The target is the small subunit of molybdopterin converting factor from Nocardia, or possibly one domain of it. The site is a patch of strands and neighbouring loops, and the binder is an antibody Fv. All structures and outcomes here are computed predictions, and none comes from an assay.

Target sequence: MTVRFVLPPSWPTLVGADLSELSTQATTIGQALTWLVDQHPIFGERIFDGERLAPWTIVCLNNTHILDLDTPIPAGDHELQIIPALVGG

Starting design: VH: EVQLVQSGAEVKKPGESLRISCKGSGYTFTNLIIEWVRQMPGKGLEWMGDIDLDDSDTTYSPSFQGHVTISADKSISTAYLQWSSLKASDTAMYYCARGIGGIHPAFAYWGQGTLVTVSS VL: DIVMTQTPLSLPVTPGEPASISCKSSQSLYDSDLEMNLVTWYLQKPGQSPQLLIYWSYIRFSGVPDRFSGSGSGTDFTLKISRVEAEDVGVYYCQNGLEYPLTFGQGTKLEIK

Folding the sequences together gives this model.
Amino acid sequence: MTVRFVLPPSWPTLVGADLSELSTQATTIGQALTWLVDQHPIFGERIFDGERLAPWTIVCLNNTHILDLDTPIPAGDHELQIIPALVGG
Amino acid sequence: EVQLVQSGAEVKKPGESLRISCKGSGYTFTNLIIEWVRQMPGKGLEWMGDIDLDDSDTTYSPSFQGHVTISADKSISTAYLQWSSLKASDTAMYYCARGIGGIHPAFAYWGQGTLVTVSS
Amino acid sequence: DIVMTQTPLSLPVTPGEPASISCKSSQSLYDSDLEMNLVTWYLQKPGQSPQLLIYWSYIRFSGVPDRFSGSGSGTDFTLKISRVEAEDVGVYYCQNGLEYPLTFGQGTKLEIK
Repeated sequence: MTVRFVLPPSWPTLVGADLSELSTQATTIGQALTWLVDQHPIFGERIFDGERLAPWTIVCLNNTHILDLDTPIPAGDHELQIIPALVGG
Repeated sequence: EVQLVQSGAEVKKPGESLRISCKGSGYTFTNLIIEWVRQMPGKGLEWMGDIDLDDSDTTYSPSFQGHVTISADKSISTAYLQWSSLKASDTAMYYCARGIGGIHPAFAYWGQGTLVTVSS
Repeated sequence: DIVMTQTPLSLPVTPGEPASISCKSSQSLYDSDLEMNLVTWYLQKPGQSPQLLIYWSYIRFSGVPDRFSGSGSGTDFTLKISRVEAEDVGVYYCQNGLEYPLTFGQGTKLEIK
């Protein structure tokens, strides 16, 4: 289960790095997101609220909005998109 | 889990007042805007207006401005829809709804509906 | 006010076949801050409250089967069902999410023929 991340455009600036090629092996959404936060801890509070997905962040697996960290990732290659739910204004 | 529970069905006469309620639960960090939607018998959905439970900021559809009052009691996570003088044309199903965080205004959660019947 | 116009208003389908519903808005629904088209699709099954299917033109809400998909941009939007099932019967609504008032389309009644 290969998961490629599509991150908000502002996040590379936060860490001063190119994040366009991030991928990992994961069996659940929570596992994939935990891996991402382990790579870049500054994203932790944007993605998680305690042990739950943060309400200010939208997580999509292949265009499906995911609400549950225990959601299994099926076999094959997948895209995990993170969309900030808050915009300026 | 997010839930919206509405008050029970009402049978009223023209000229009577009415307030119906929508109580939310299961959310702590999502948007606090409650939407009201009318569905007249056999008809489609009509957006009536919304209210932010945090500050009572209220927006009405022009079609409903001055005809209903939307209010809230944030201490019990409840929004209200009320009429000072019901008309037979107010006979409809009334839904409350809310979104998730920044995806307002996509109404992800809906109450069960309140049927209001106004007849002489 | 943004007017949302659905076609067709009635859609008889054979189970297992595709279905397509059009929604046209009187002005663009594109939000430049989100870089998304703010159109939402709902299904109201008989005797039930509406349920969210798709928001921002193409994002399926949690629990919605992947046979439902949305597309379009600007003023022209489409909801597709790749293979209709009996449980898909009901009335489909699109909704403007860009500007108040948050107007709905008139609905498309999908039924098995």

Numbering runs sequentially along each chain and follows no antibody scheme. Binder residues are marked heavy or light.

The site's strands present Ile58, Cys60, Gln81 and Ile83, and its loops include Arg52, Pro55, Asn62 to His65, Leu67, Ala85 and Leu86. The starting design meets it mainly through light Tyr55 to Ser62, in and beside CDR-L2, with heavy Phe29 and Ile103 also in contact.

The first candidate combines heavy F29I with light Y58W. Heavy Phe29, in CDR-H1, rests on target Pro55, and light Tyr58, in CDR-L2, on target Asn63. The modelled interaction gets stronger, and this becomes the running best. Light Trp58 keeps Asn63 and also reaches target Gln81 and Ile83. Heavy Ile29 makes no steady contact, but heavy Thr30 takes over at Pro55 and heavy Tyr27 meets target Arg52. The larger indole ring plausibly helps by covering more of the strand surface, though the edits are not separated.

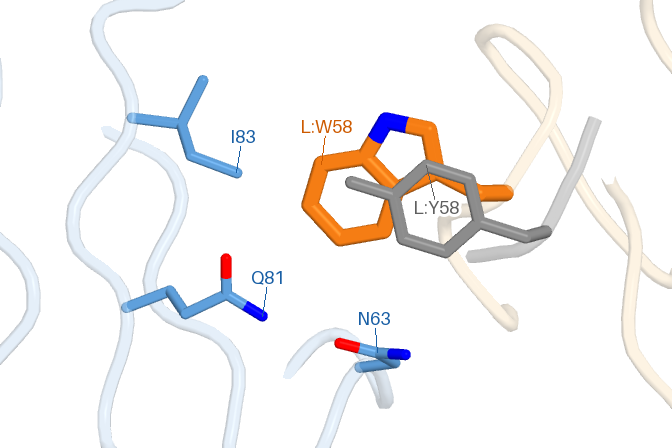
Light Y58W beside target Asn63, Gln81 and Ile83, with the old side chain gray, the new one orange and target residues blue. Only one of the repeated predictions is pictured each time, with dashes for its possible hydrogen bonds; the description keeps to bonds found in a majority of the models.

Next comes heavy Y27F with light I59T. Heavy Tyr27 lies against target Arg52, while light Ile59 grazes target Cys60, Asn63, His65 and Ile83. The predicted interaction is far weaker, and the pair is dropped. No reliable pose emerges, so there are no new contacts to read. A polar threonine may suit the partly nonpolar patch around Cys60 poorly, but the lost tyrosine hydroxyl could also matter.

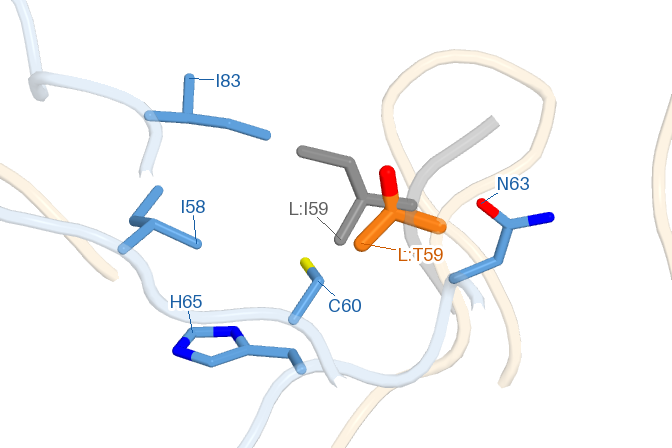
Light I59T with target Ile58, Cys60, Asn63, His65 and Ile83.

Light W58I, on its own, replaces the ring that spans target Asn63, Gln81 and Ile83. The modelled interaction weakens, so tryptophan stays. Light Ile58 only brushes Asn63, and light Trp56 loses target Ala85 while gaining Ile83. Hydrophobicity alone is apparently not enough here, and a broad, flat side chain seems to fit better.

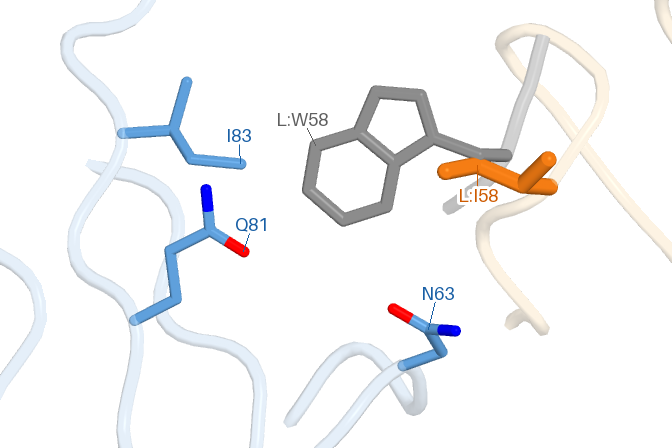
Light W58I with target Asn63, Gln81 and Ile83.

Light M36Q changes a CDR-L1 methionine that sits against target Ile83. This strengthens the modelled interaction and gives a new running best. Light Gln36 hardly reaches Ile83. Elsewhere, light Arg60 gains a hydrogen bond to the backbone of target Asn62, and heavy Tyr27 leaves Arg52. The local contacts do not explain the gain, although a polar amide may be more comfortable at a partly exposed edge.

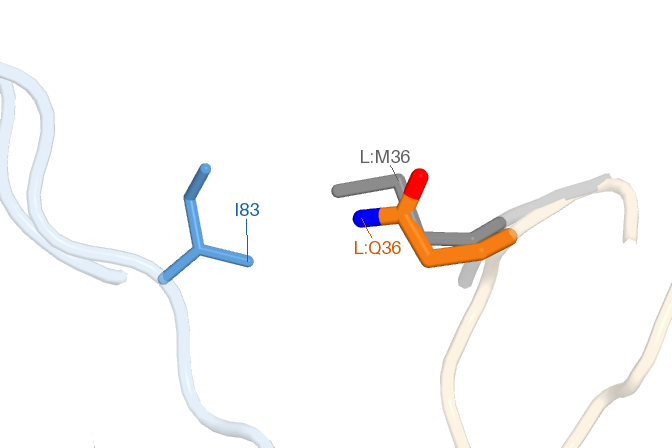
Light M36Q near target Ile83.

Light W58R/F61M alters two CDR-L2 aromatics: light Trp58, on target Asn63 and Ile83, and light Phe61, on target Leu67. The result is a far weaker modelled interaction, and neither edit is kept. Light Arg58 hydrogen-bonds to Asn63 but misses Ile83, and light Met61 lies on target His65 instead of Leu67. The pose shifts, pulling light Trp56 off target Ile58 and Ala85. New polar contacts, including a backbone bond from heavy Gly102 to Ala85, seem a poor trade for the aromatic packing.

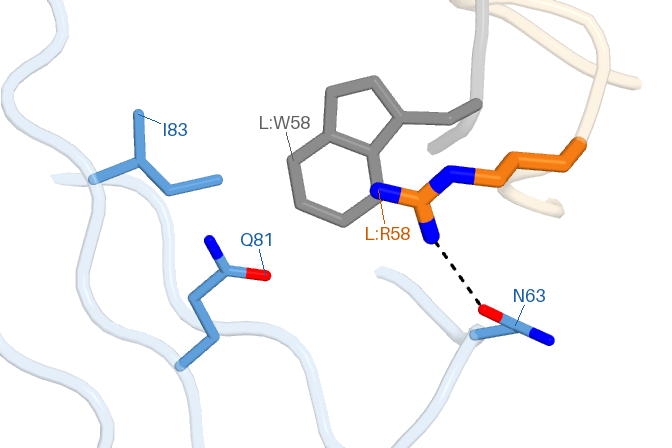
Light W58R with target Asn63, Gln81 and Ile83.

Heavy G102V adds a side chain in CDR-H3, where the glycine just skims target Pro55 and Ala85. Predicted binding is essentially unchanged, and the running best stands. Heavy Val102 does pack against target Leu86. That contact may be too peripheral to count, or may be offset by the loss of glycine's backbone freedom.

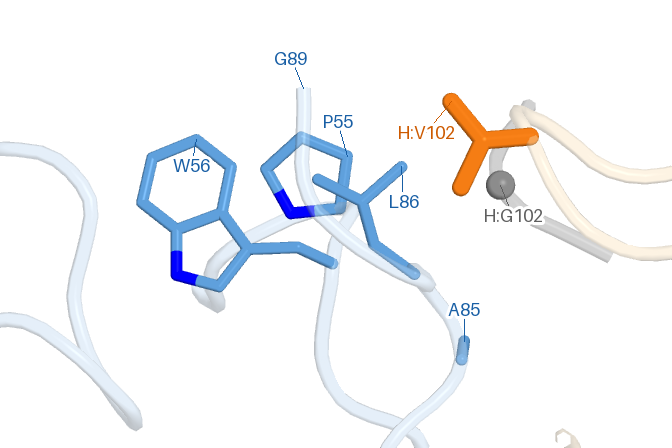
Heavy G102V among target Pro55, Trp56, Ala85, Leu86 and Gly89.

The next candidate is light R60E/S62A. Light Arg60 pairs its backbone with those of target Asn63 and His65, hydrogen-bonds to Thr64 and the Asn62 backbone, and packs against Thr64. Light Ser62 touches target Leu67. The modelled interaction gets weaker, and the candidate is set aside. Light Glu60 retains only the backbone pairing, while light Ala62 still meets Leu67. The likelier cause is the loss of arginine's long, hydrogen-donating side chain, which a carboxylate cannot imitate.

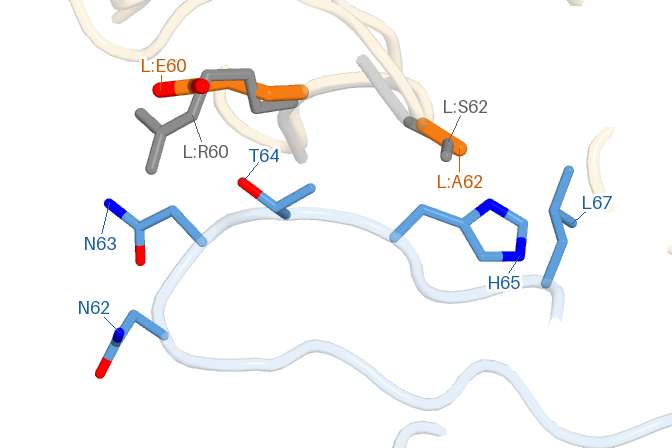
Light R60E/S62A with target Asn62, Asn63, Thr64, His65 and Leu67.

Heavy Y27I is then paired with light Y55W. Heavy Tyr27 has no steady contact at this stage, whereas light Tyr55, a framework residue, packs on target Ile58 and His65 and hydrogen-bonds to the histidine. Predicted binding weakens, so both tyrosines remain. Heavy Ile27 stays clear of the target, and light Trp55 keeps the packing without the hydrogen bond. This points to the hydroxyl of light Tyr55, though an indirect effect of the heavy edit is possible.

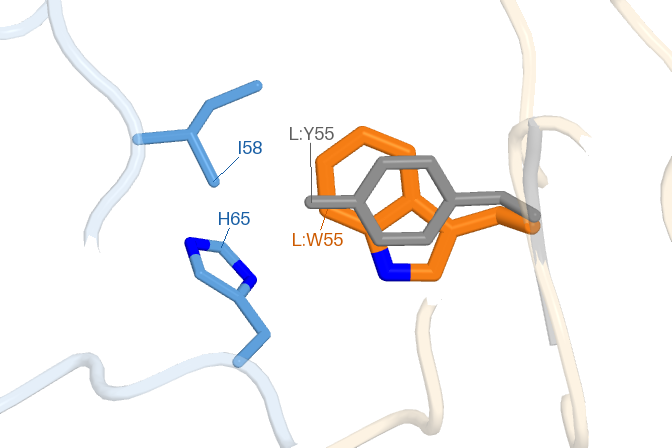
Light Y55W with target Ile58 and His65.

Light D33S/L34I edits CDR-L1, where light Asp33 rests on target Val87 and light Leu34 lightly touches Ala85 and Val87. With this pair the modelled interaction is weaker, and it is not carried forward. Neither new residue holds a contact, and light Arg60 loses its bond to target Asn62. The shorter serine and the differently branched isoleucine probably fail to reach the target's tail.

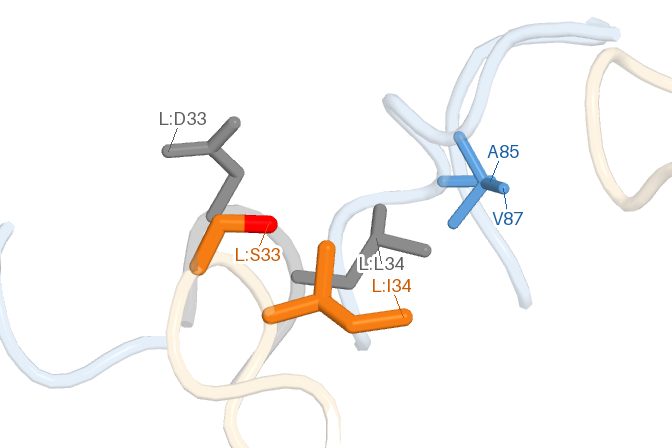
Light D33S/L34I near target Ala85 and Val87.

Heavy I103T with light I59A replaces two isoleucines, the heavy one on target Ile58 and the light one on target Cys60 and His65. The modelled interaction becomes far weaker, and both isoleucines stay. Heavy Thr103 only skims target Ala85, Leu86 and Val87, and light Ala59 only Asn63. Heavy Tyr27 gains contacts with target Asp49 and Arg52, without rescuing the design. Uncovering the nonpolar strand surface is the likely cost, though each edit's share is unknown.

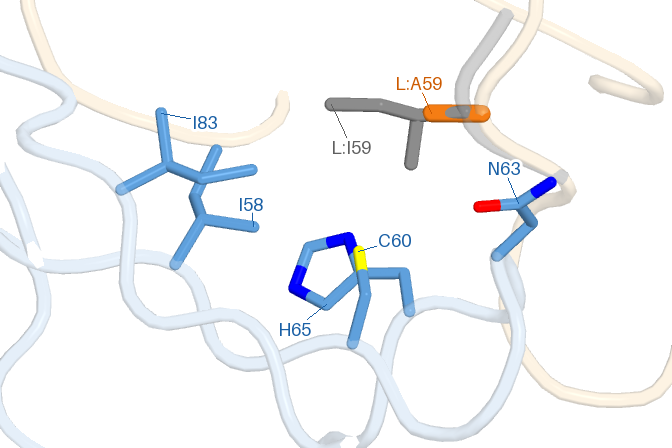
Light I59A with target Ile58, Cys60, Asn63, His65 and Ile83.

In light D33M/S62I, the outgoing aspartate touches target Val87 and the serine touches target Leu67. A weaker predicted interaction leaves the running best in place. Light Met33 finds no steady partner, and light Ile62 sits on Leu67 while light Phe61 loses it. The added bulk may simply displace a neighbour, and the Val87 contact is again missing.

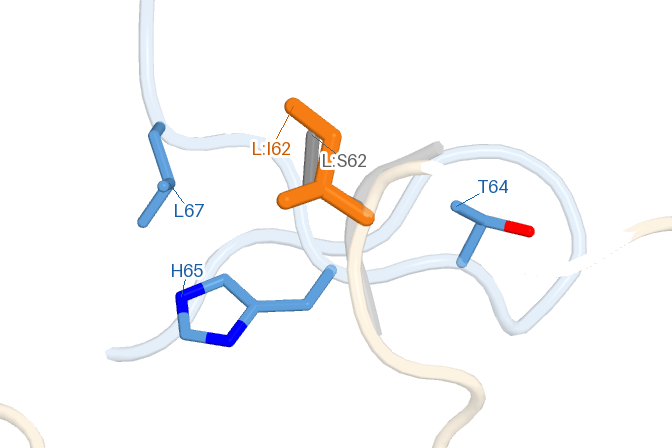
Light S62I with target Thr64, His65 and Leu67.

Heavy G101E/A106V changes CDR-H3, where heavy Gly101 grazes target Pro55 and heavy Ala106 has no steady contact. The modelled interaction grows stronger, making this the running best. Heavy Glu101 forms a salt bridge with target Arg52 and packs against Pro55, and light Trp56 picks up target Ile83. Charge pairing is the natural explanation, but heavy Val106, still out of contact, could help by shaping the loop.

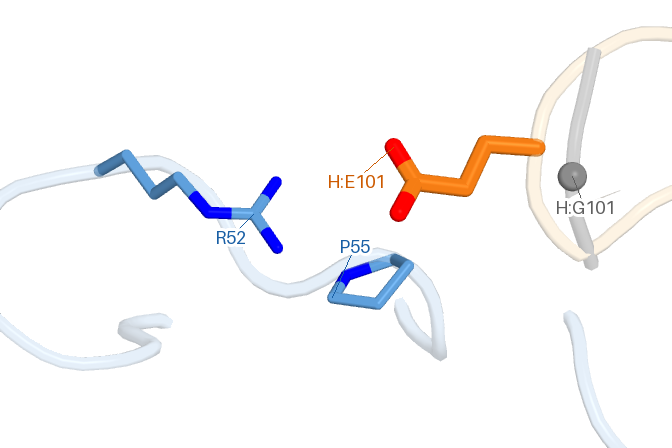
Heavy G101E with target Arg52 and Pro55.

Heavy D52Y/I100P replaces a CDR-H2 aspartate with no steady contact and a CDR-H3 isoleucine lying on target His65. The modelled interaction holds about level, and the edits are not adopted. Neither new residue engages the target, and light Arg60 loses its bond to Asn62. Those lost contacts appear dispensable, unless the edits offset each other.

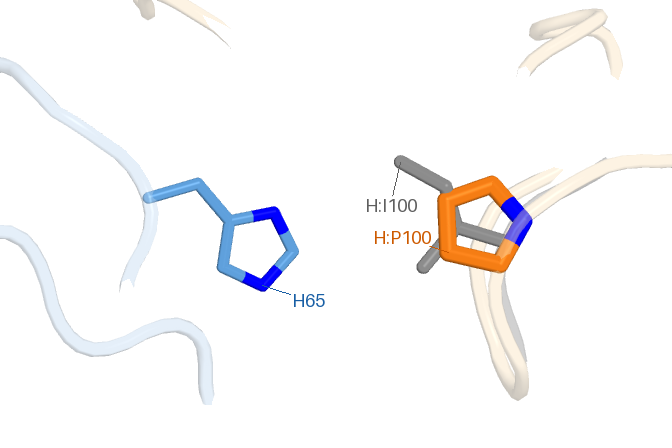
Heavy I100P near target His65.

Heavy T30I/I100P again replaces the isoleucine on target His65, this time along with a CDR-H1 threonine that by now has no steady contact. Predicted strength stays much the same, and the running best is unchanged. Both new residues are off the target, and light Trp56 loses target Ile83. With a similar result from a different partner edit, heavy Ile100 probably contributes little.

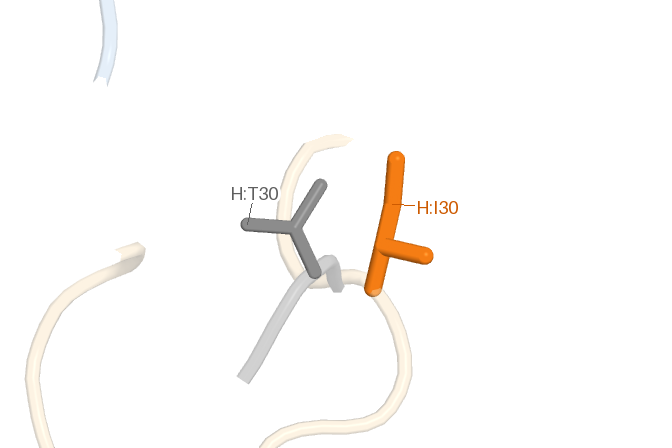
Heavy T30I, with no target residue close enough to be drawn.

Heavy E101M comes with light R60Y. The glutamate pairs with target Arg52 and rests on Pro55, and the arginine bonds along target Asn62 to His65. The modelled interaction gets far weaker, and the pair is dropped. Heavy Met101 keeps Pro55 but cannot form the salt bridge. Light Tyr60 keeps the backbone pairing and packs on Asn63 and Thr64, but loses the other hydrogen bonds. Packing seems unable to replace these polar contacts, though the loss cannot be divided between the edits.

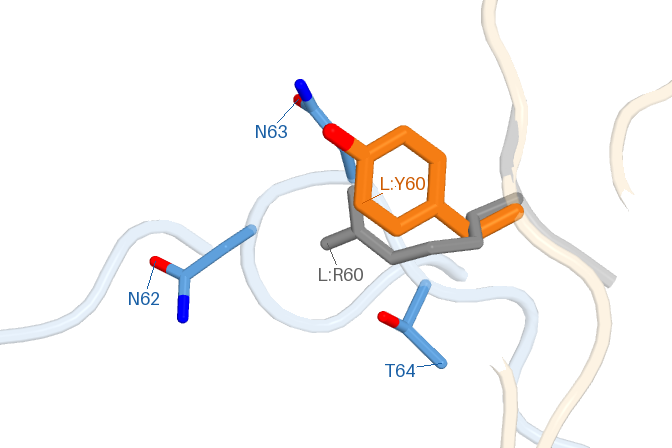
Light R60Y with target Asn62, Asn63 and Thr64.

The best design overall carries heavy F29I/G101E/A106V and light M36Q/Y58W. Its modelled interaction is far stronger than the starting design's, and its interface is predicted with confidence.

Final design: VH: EVQLVQSGAEVKKPGESLRISCKGSGYTITNLIIEWVRQMPGKGLEWMGDIDLDDSDTTYSPSFQGHVTISADKSISTAYLQWSSLKASDTAMYYCARGIEGIHPVFAYWGQGTLVTVSS VL: DIVMTQTPLSLPVTPGEPASISCKSSQSLYDSDLEQNLVTWYLQKPGQSPQLLIYWSWIRFSGVPDRFSGSGSGTDFTLKISRVEAEDVGVYYCQNGLEYPLTFGQGTKLEIK

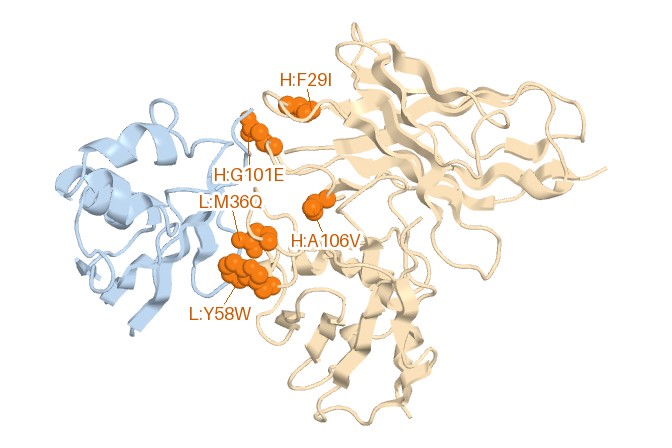
The whole final complex, with the target pale blue, the binder pale orange and side chains that differ from the start as orange spheres.

The predictions favor a binder that covers the target's strands with large nonpolar side chains: light Trp56 over Ile58, Ile83 and Ala85, light Trp58 over Asn63 and Ile83, light Ile59 on Cys60, and heavy Ile103 on Ile58. Around that core they favor matched polar groups, with light Tyr55 bonding to target His65, light Arg60 along target Asn62 to His65, and an acidic heavy Glu101 facing target Arg52. Light position 36 does better with glutamine than methionine, and light Asp33, Leu34, Phe61 and Ser62 appear best left alone. Only light positions 36 and 58 have single-edit support among these preferences, so the rest are less certain.

The predictions disfavor shrinking the core side chains or making them polar, and trading hydrogen bonds or the salt bridge for packing. They show no gain from added hydrophobic bulk at heavy positions 30, 52 and 102 or light position 62.